Substitutions in an antibody against a PilZ domain-containing protein

The target is a PilZ domain-containing protein from Eubacteriales.

Target sequence: MLEKRKHKRLKMEHALELARLNADGTADGGVVNADILNISRGGVGFLSRKRLEVGSYYDTRISLFSREMIDAVLEIVHVEEQEKGYYYGGEFIGISDSDAVKIDIYQVFHDI

Starting antibody Fv, numbered sequentially along each chain: VH: QVQLVQSGAELKKPGASVKLSCKASGYTFTDFWISWVKQATGQGLEWIGEIDPEDGKTYYNEKFKGRATLTADKSTSTAYMELRSLRSEDSAVYFCAREQASPAMAIWGTGTTVTVSS VL: DIQMTQSPSSLSASVGDRVTITCKASDHVDAWLAWYQQKPGQAPRLLISGASILQTGVPSRFSGSGTGKDYTLTISSLQPEDFATYYCQQGYSSTYTFGGGTKVEIK

Computed backbone of the complex, before any changes:
């Protein structure tokens, strides 16, 4: 397995703000802070103290470089509950092709 | 400009209590948990406990349970640690620290020195 | 409680050296592992969270690795400002615990 070529040591903001979305795609005002552990063009793994529902949607903005930002919508697809927190898997469902390419480029530069 | 400003040094006698403060600024106080950490002179770090300022929920290191009390005042954005029944081994620097969304402590106060002497 | 055994307790190194510090947990701590740097008279500084995630503003010569119970902090080319004491910390269990520290001194 070539794990070192995937997503390791991404120089980006470790804290993520997730804005909860209503069914119609509008923000409901709820914000969750999360620590990103990994990113790929398919999604992110992250830690949070807050309970999030699998199947819920969050709007987020991820900084990859000093000037490269990604606007994305995450669906929560996986949770591992721990004593005082949670590990989540989130899939991108609202990310532009240009933003996905930014992740691919970022991963190429930080794969080593 | 996220800051944790801690109260000044304390000199106490054995058996007394001390209440230390940790005033947060530059962020939304209720968004992050606050840990308290002890460091005796020339020694390592020891976790005391943590508090969620949103609802006041606390968790304690069993070693300090029953003697330490963590509180948070949302109106002043200030966390407090009270340590009762002080003994000489409680002489240390006490830090507050803001946790990330995980229990990694990214923002630290400058510490409060507590000296317990007879 | 999960005990964190950090080694070595001290080491002497020269500027430019590669430094490796290890931390062994008595039970699995996985992504709930952090590394701190502390200089005399200062608060600790978070270097790495999630075992391998470098914090903003921390030089790229610092890296973290490991899984399960065994974790490593590496400084690829030691600089004068890196002489400090380093601590690992687990946040997995109900009581967070720190390693005993590794003092990195100039040779």
């Amino acid at each position: 397995m070539l794990e070192k070529r995937k997503h390791k040591r991404l120089k980006m903001e470790h804290a993520l703000e997730l804005a909860r979305l209503n069914a119609d795609g509008t923000a409901d005002g709820g914000v969750v802070n999360a620590d990103i552990l990994n990113i790929s063009r398919g999604g992110v793994g992250f830690l949070s103290r807050k309970r999030l529902e699998v199947g819920s949607y969050y709007d987020t903005r991820i900084s990859l470089f000093s000037r490269e930002m990604i606007d994305a919508v995450l669906e929560i697809v996986h949770v591992e509950e721990q004593e005082k927190g949670y590990y989540y898997g989130g899939e991108f469902i609202g990310i532009s092709d240009s933003d996905a390419v930014k992740i691919d480029i970022y991963q190429v530069f930080h794969d080593i | 400009q996220v800051q944790l400003v801690q109260s000044g040094a304390e000199l106490k006698k054995p058996g007394a209590s001390v209440k230390l403060s940790c005033k947060a600024s530059g962020y939304t106080f209720t968004d992050f948990w606050i840990s308290w950490v002890k460091q005796a002179t020339g020694q390592g770090l020891e976790w005391i406990g943590e508090i969620d300022p949103e609802d006041g929920k606390t968790y304690y290191n069993e070693k300090f349970k029953g003697r330490a009390t963590l509180t948070a005042d949302k109106s002043t954005s200030t966390a407090y640690m009270e340590l009762r029944s002080l003994r000489s081994e409680d002489s240390a620097v006490y830090f507050c620290a803001r946790e990330q969304a995980s229990p990694a402590m990214a923002i630290w106060g400058t510490g409060t020195t507590v000296t317990v002497s007879s | 409680d999960i005990q964190m055994t950090q080694s070595p307790s001290s080491l002497s190194a020269s500027v430019g050296d590669r430094v490796t510090i290890t931390c062994k947990a008595s039970d699995h701590v996985d992504a709930w592992l952090a590394w701190y740097q502390q200089k005399p008279g200062q608060a600790p500084r978070l270097l790495i969270s999630g075992a391998s995630i470098l914090q903003t503003g921390v030089p790229s010569r610092f890296s973290g690795s490991g899984t399960g119970k065994d974790y490593t902090l590496t400084i690829s080319s030691l600089q004068p400002e890196d002489f400090a004491t380093y601590y690992c910390q687990q946040g997995y269990s109900s009581t967070y615990t720190f390693g005993g520290g590794t003092k990195v001194e100039i040779k």

All structures and outcomes here are computed predictions, and none has been tested experimentally.

Round 1. Problem: Light-chain Ser94, in CDR-L3, makes backbone hydrogen bonds to Glu83 and Lys84 in a target loop. What does S94N do? Solution: Predicted affinity is lower than for the starting design, which remains the baseline. The variant cannot be placed reliably on the target. Asparagine has the same backbone groups to offer, so its extra bulk may be the difficulty.

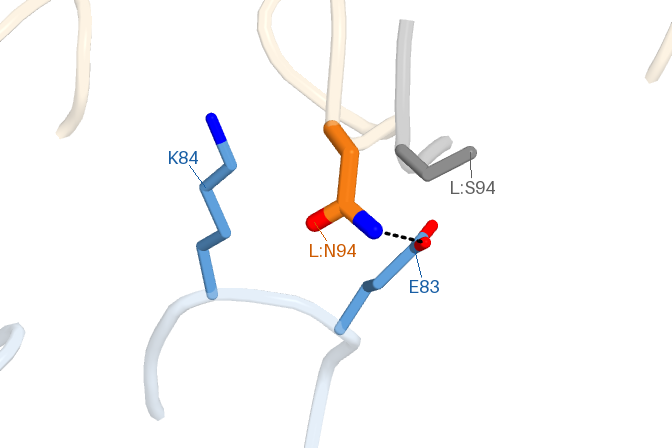
Light-chain S94N near target Glu83 and Lys84, with the old side chain in gray, the new one in orange and target residues in blue. The close-ups each come from a single predicted structure, whose polar contacts are dashed; only those that persist from model to model count as bonds in the text.

Round 2. Problem: Light-chain Ala31, in CDR-L1, just grazes the target's strand residues Leu37 and Leu47. How does A31T fare? Solution: It lowers predicted affinity and is dropped. The modelled complex is too uncertain to show new contacts, but a branched, polar side chain may sit poorly beside the leucines.

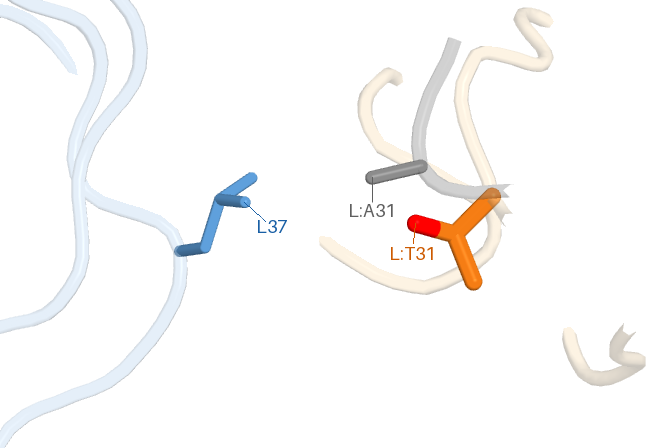
Light-chain A31T, overlaid on the baseline pose, with target Leu37.

Round 3. Problem: Heavy-chain Pro103, in CDR-H3, lightly brushes Arg49 in a target loop. What happens with P103Q? Solution: Predicted affinity is much lower, so proline stays. No dependable binding arrangement emerges. One possibility is that a flexible, polar glutamine is a poor substitute for a compact nonpolar residue here.

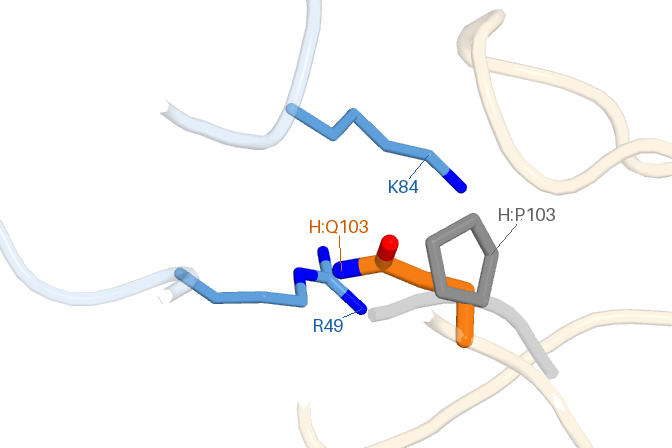
Heavy-chain P103Q with target Arg49 and Lys84.

Round 4. Problem: Light-chain Ser94 bonds through its backbone to the target's Glu83 and Lys84, one acidic and one basic. What comes of adding a negative charge with S94D? Solution: The variant has far lower predicted affinity and is set aside. Its position on the target is uncertain. As with asparagine, size may matter, and repulsion from Glu83 could add to the cost.

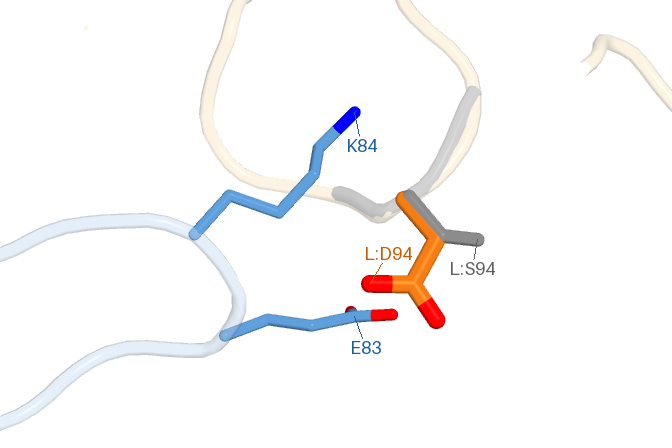
Light-chain S94D, overlaid on the baseline pose, with target Glu83 and Lys84.

Round 5. Problem: Next door, light-chain Ser93 makes only glancing contact with target Glu83 and Lys84. What is the effect of S93F? Solution: Predicted affinity is lower, and the baseline is unchanged. With no trustworthy model of the complex, we can only infer that a large hydrophobic ring is ill suited to this charged loop.

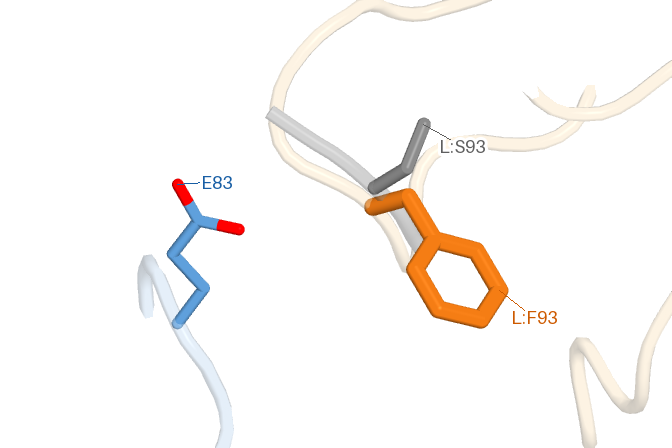
Light-chain S93F with target Glu83.

Round 6. Problem: Heavy-chain Tyr59, in CDR-H2, lies against target Lys84. How does Y59L compare? Solution: Leucine gives much lower predicted affinity and is not kept. The model settles on no clear way of binding. An aromatic face can support a lysine's hydrocarbon stem and attract its charge, and leucine probably cannot do both.

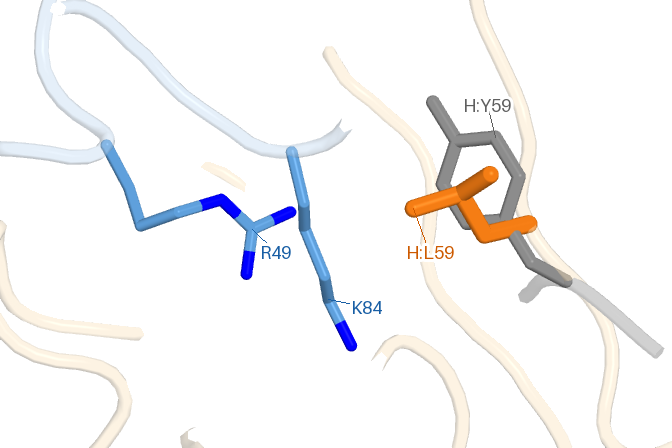
Heavy-chain Y59L with target Arg49 and Lys84.

Round 7. Problem: Heavy-chain Phe32, in CDR-H1, rests on the target's strand residue Asn33. What does F32H change? Solution: Predicted affinity comes out lower, so phenylalanine remains. The variant's placement is again doubtful. Histidine's smaller, more polar ring may cover Asn33 less well or give the antibody loop less support.

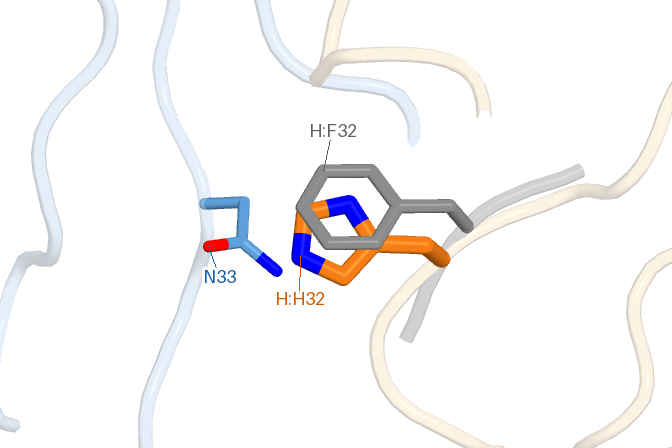
Heavy-chain F32H with target Asn33.

Round 8. Problem: Heavy-chain Gln100, in CDR-H3, lies against Asp35 on a target strand and hydrogen-bonds to it. What follows from Q100R? Solution: Predicted affinity is higher, and this variant becomes the baseline. Arg100 keeps the close contact and forms a salt bridge with Asp35. The gain likely comes from replacing a neutral partner for this acid with a positively charged one.

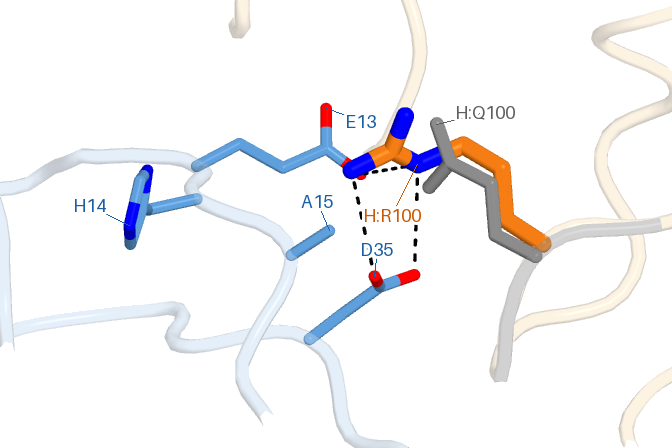
Heavy-chain Q100R with target Glu13, His14, Ala15 and Asp35.

Round 9. Problem: Heavy-chain Ser102, also in CDR-H3, hydrogen-bonds to target Asp35 through both backbone and side chain. How does S102G perform? Solution: Against the new baseline, predicted affinity is lower, and serine is retained. Glycine preserves the backbone bond but has no hydroxyl to make the other. That loss is the simplest explanation, though added loop flexibility could contribute.

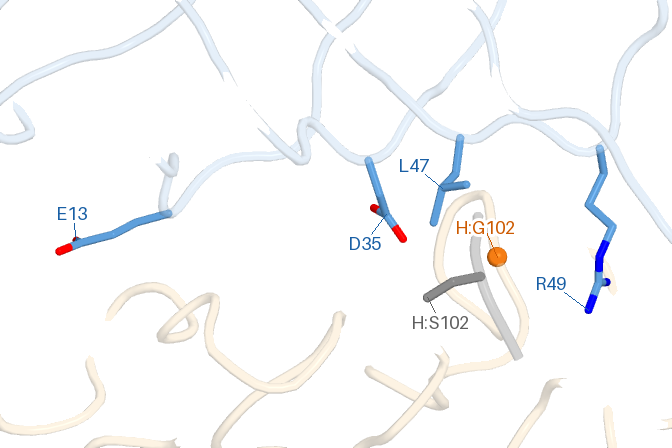
Heavy-chain S102G with target Glu13, Asp35, Leu47 and Arg49.

Round 10. Problem: In the current baseline, light-chain Ser94 makes a backbone hydrogen bond to target Lys84. What about S94Y? Solution: The result is lower predicted affinity, so the substitution is discarded. Tyr94 keeps that bond and also leans on target Glu83 and Lys84, so the contacts do not explain the decline. Together with asparagine and aspartate, it suggests that this position prefers a small residue.

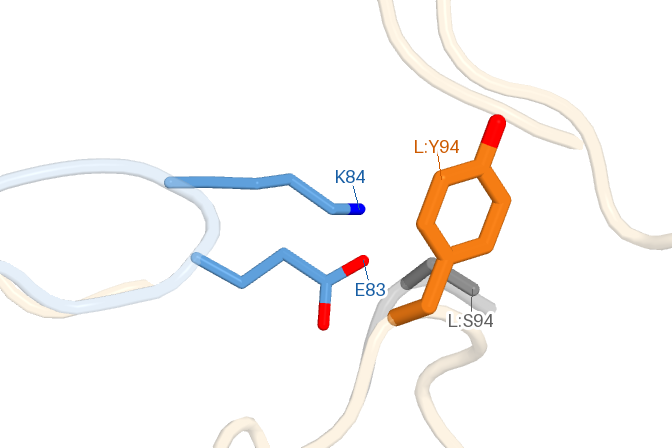
Light-chain S94Y with target Glu83 and Lys84.

Round 11. Problem: Light-chain Tyr96, in CDR-L3, sits against target Lys84 in the baseline. Where does Y96T lead? Solution: Predicted affinity is higher, and Y96T joins heavy-chain Q100R in the baseline. Thr96 hydrogen-bonds to Lys84, and heavy-chain Pro103 now meets that lysine too, while light-chain Ser94 loses its backbone bond to it. The smaller residue may let the lysine settle between the antibody chains while still giving it a polar partner.

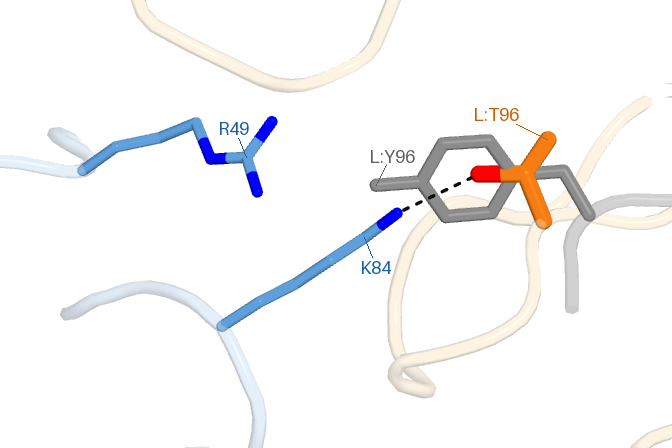
Light-chain Y96T with target Arg49 and Lys84.

Round 12. Problem: Light-chain Thr96 now hydrogen-bonds to target Lys84. What happens with T96I, which keeps a branched side chain but removes the hydroxyl? Solution: Predicted affinity is far lower, and threonine stays. Ile96 hardly reaches Lys84, although light-chain Ser94 regains its backbone bond there. Heavy-chain Ala101 shifts from target Asn33 to Asp35, and heavy-chain Ser102 and Pro103 lose contact with target Leu47 and Arg49, respectively. The comparison suggests that threonine's hydroxyl matters, beyond simply being smaller than tyrosine.

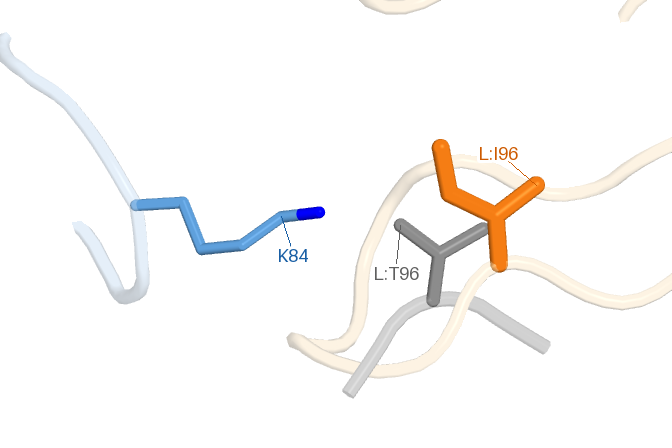
Light-chain T96I with target Lys84.

Round 13. Problem: Heavy-chain Ser102 retains its backbone and side-chain bonds to target Asp35 and now also touches target Leu47. How does S102N turn out? Solution: Much lower predicted affinity rules it out. Asn102 keeps the backbone bond to Asp35, but its side chain bonds to target Glu13 instead, and the Leu47 contact goes. Heavy-chain Ala101 leaves target Asn33 to touch Asp35 and bond to it through the backbone. Light-chain Ala31 and Tyr92 part from target Leu37 and Gln82, respectively. Like glycine, asparagine loses the side-chain bond to Asp35, and its bulk seems to disturb the wider interface as well.

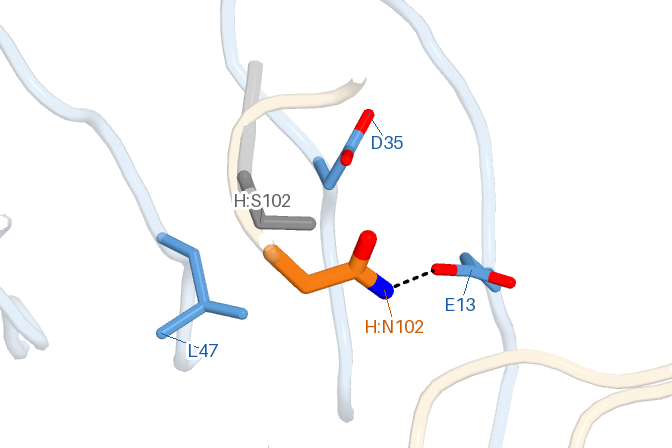
Heavy-chain S102N with target Glu13, Asp35 and Leu47.

Round 14. Problem: Heavy-chain Pro103 now lies against both Arg49 and Lys84 of the target. What does P103I do? Solution: It gives higher predicted affinity and enters the baseline. Ile103 touches the same residues, while heavy-chain Asp31 gains a backbone hydrogen bond to target Asn33. Heavy-chain Ala101 and Ser102 close in on target Asp35, giving up Asn33 and Leu47, respectively. Isoleucine may suit the hydrocarbon stems of Arg49 and Lys84 while letting CDR-H3 adjust. Glutamine's result, though on an earlier baseline, suggests that removing proline is not enough and that nonpolar character counts.

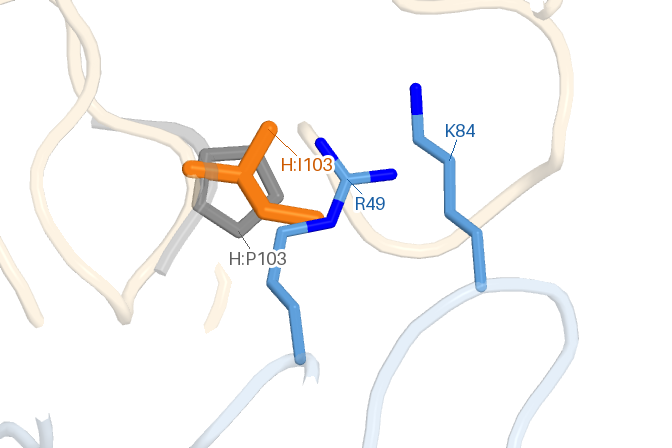
Heavy-chain P103I with target Arg49 and Lys84.

Round 15. Problem: Heavy-chain Ser102 sits snugly against target Asp35, still bonded through backbone and side chain. What is the outcome of S102E? Solution: Predicted affinity is much lower, and the baseline stands. No reliable structure of the complex results. Glutamate would remove the hydroxyl and put a longer, negatively charged side chain beside Asp35, so crowding and repulsion are both plausible.

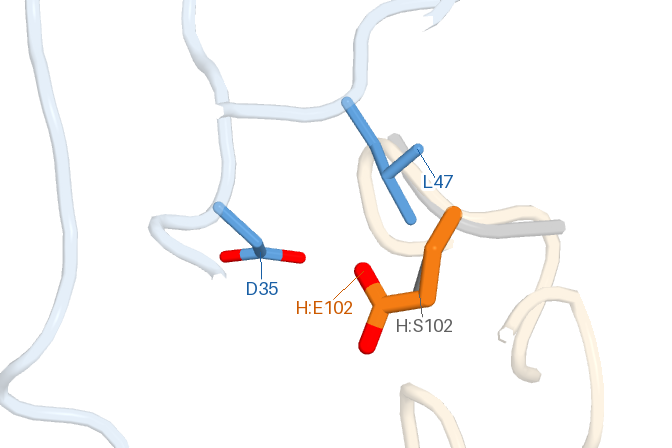
Heavy-chain S102E with target Asp35 and Leu47.

The best design overall carries heavy-chain Q100R/P103I and light-chain Y96T. Its predicted affinity is far higher than that of the starting antibody, and its interface is modelled with confidence.

Final sequence: VH: QVQLVQSGAELKKPGASVKLSCKASGYTFTDFWISWVKQATGQGLEWIGEIDPEDGKTYYNEKFKGRATLTADKSTSTAYMELRSLRSEDSAVYFCARERASIAMAIWGTGTTVTVSS VL: DIQMTQSPSSLSASVGDRVTITCKASDHVDAWLAWYQQKPGQAPRLLISGASILQTGVPSRFSGSGTGKDYTLTISSLQPEDFATYYCQQGYSSTTTFGGGTKVEIK

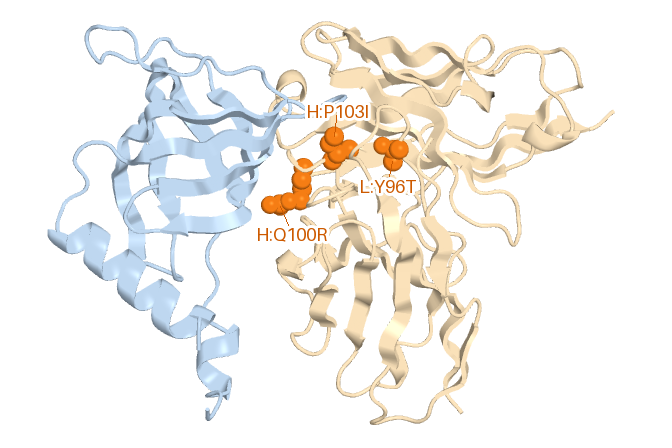
The whole final complex, with the target in pale blue, the antibody in pale orange and side chains that differ from the start as orange spheres.

So what does this target want from a binder? Along its strand at Asn33 to Asp35, the predictions favor arginine at heavy-chain 100 to pair with Asp35, serine at heavy-chain 102 to hydrogen-bond to it, and phenylalanine at heavy-chain 32 against Asn33. Around the target's Arg49 and Lys84, they favor a nonpolar isoleucine at heavy-chain 103, an aromatic tyrosine at heavy-chain 59 and a small hydroxyl-bearing threonine at light-chain 96.

Other modelled contacts were never varied, so their importance is untested. Heavy-chain Glu50, Asp52, Glu54 and Glu99 form salt bridges with the target's basic patch of Arg49, Lys50 and Lys84. Heavy-chain Trp33 covers target Arg49, and light-chain Trp32 lies across target Leu47, Gln82, Gly85 and Tyr86.

The predictions argue against enlarging light-chain Ala31, Ser93 or Ser94, putting glutamine at heavy-chain 103, and placing acids next to target Asp35 or Glu83. They also disfavor losing the hydroxyl at heavy-chain 102 or light-chain 96, or the aromatic ring at heavy-chain 59.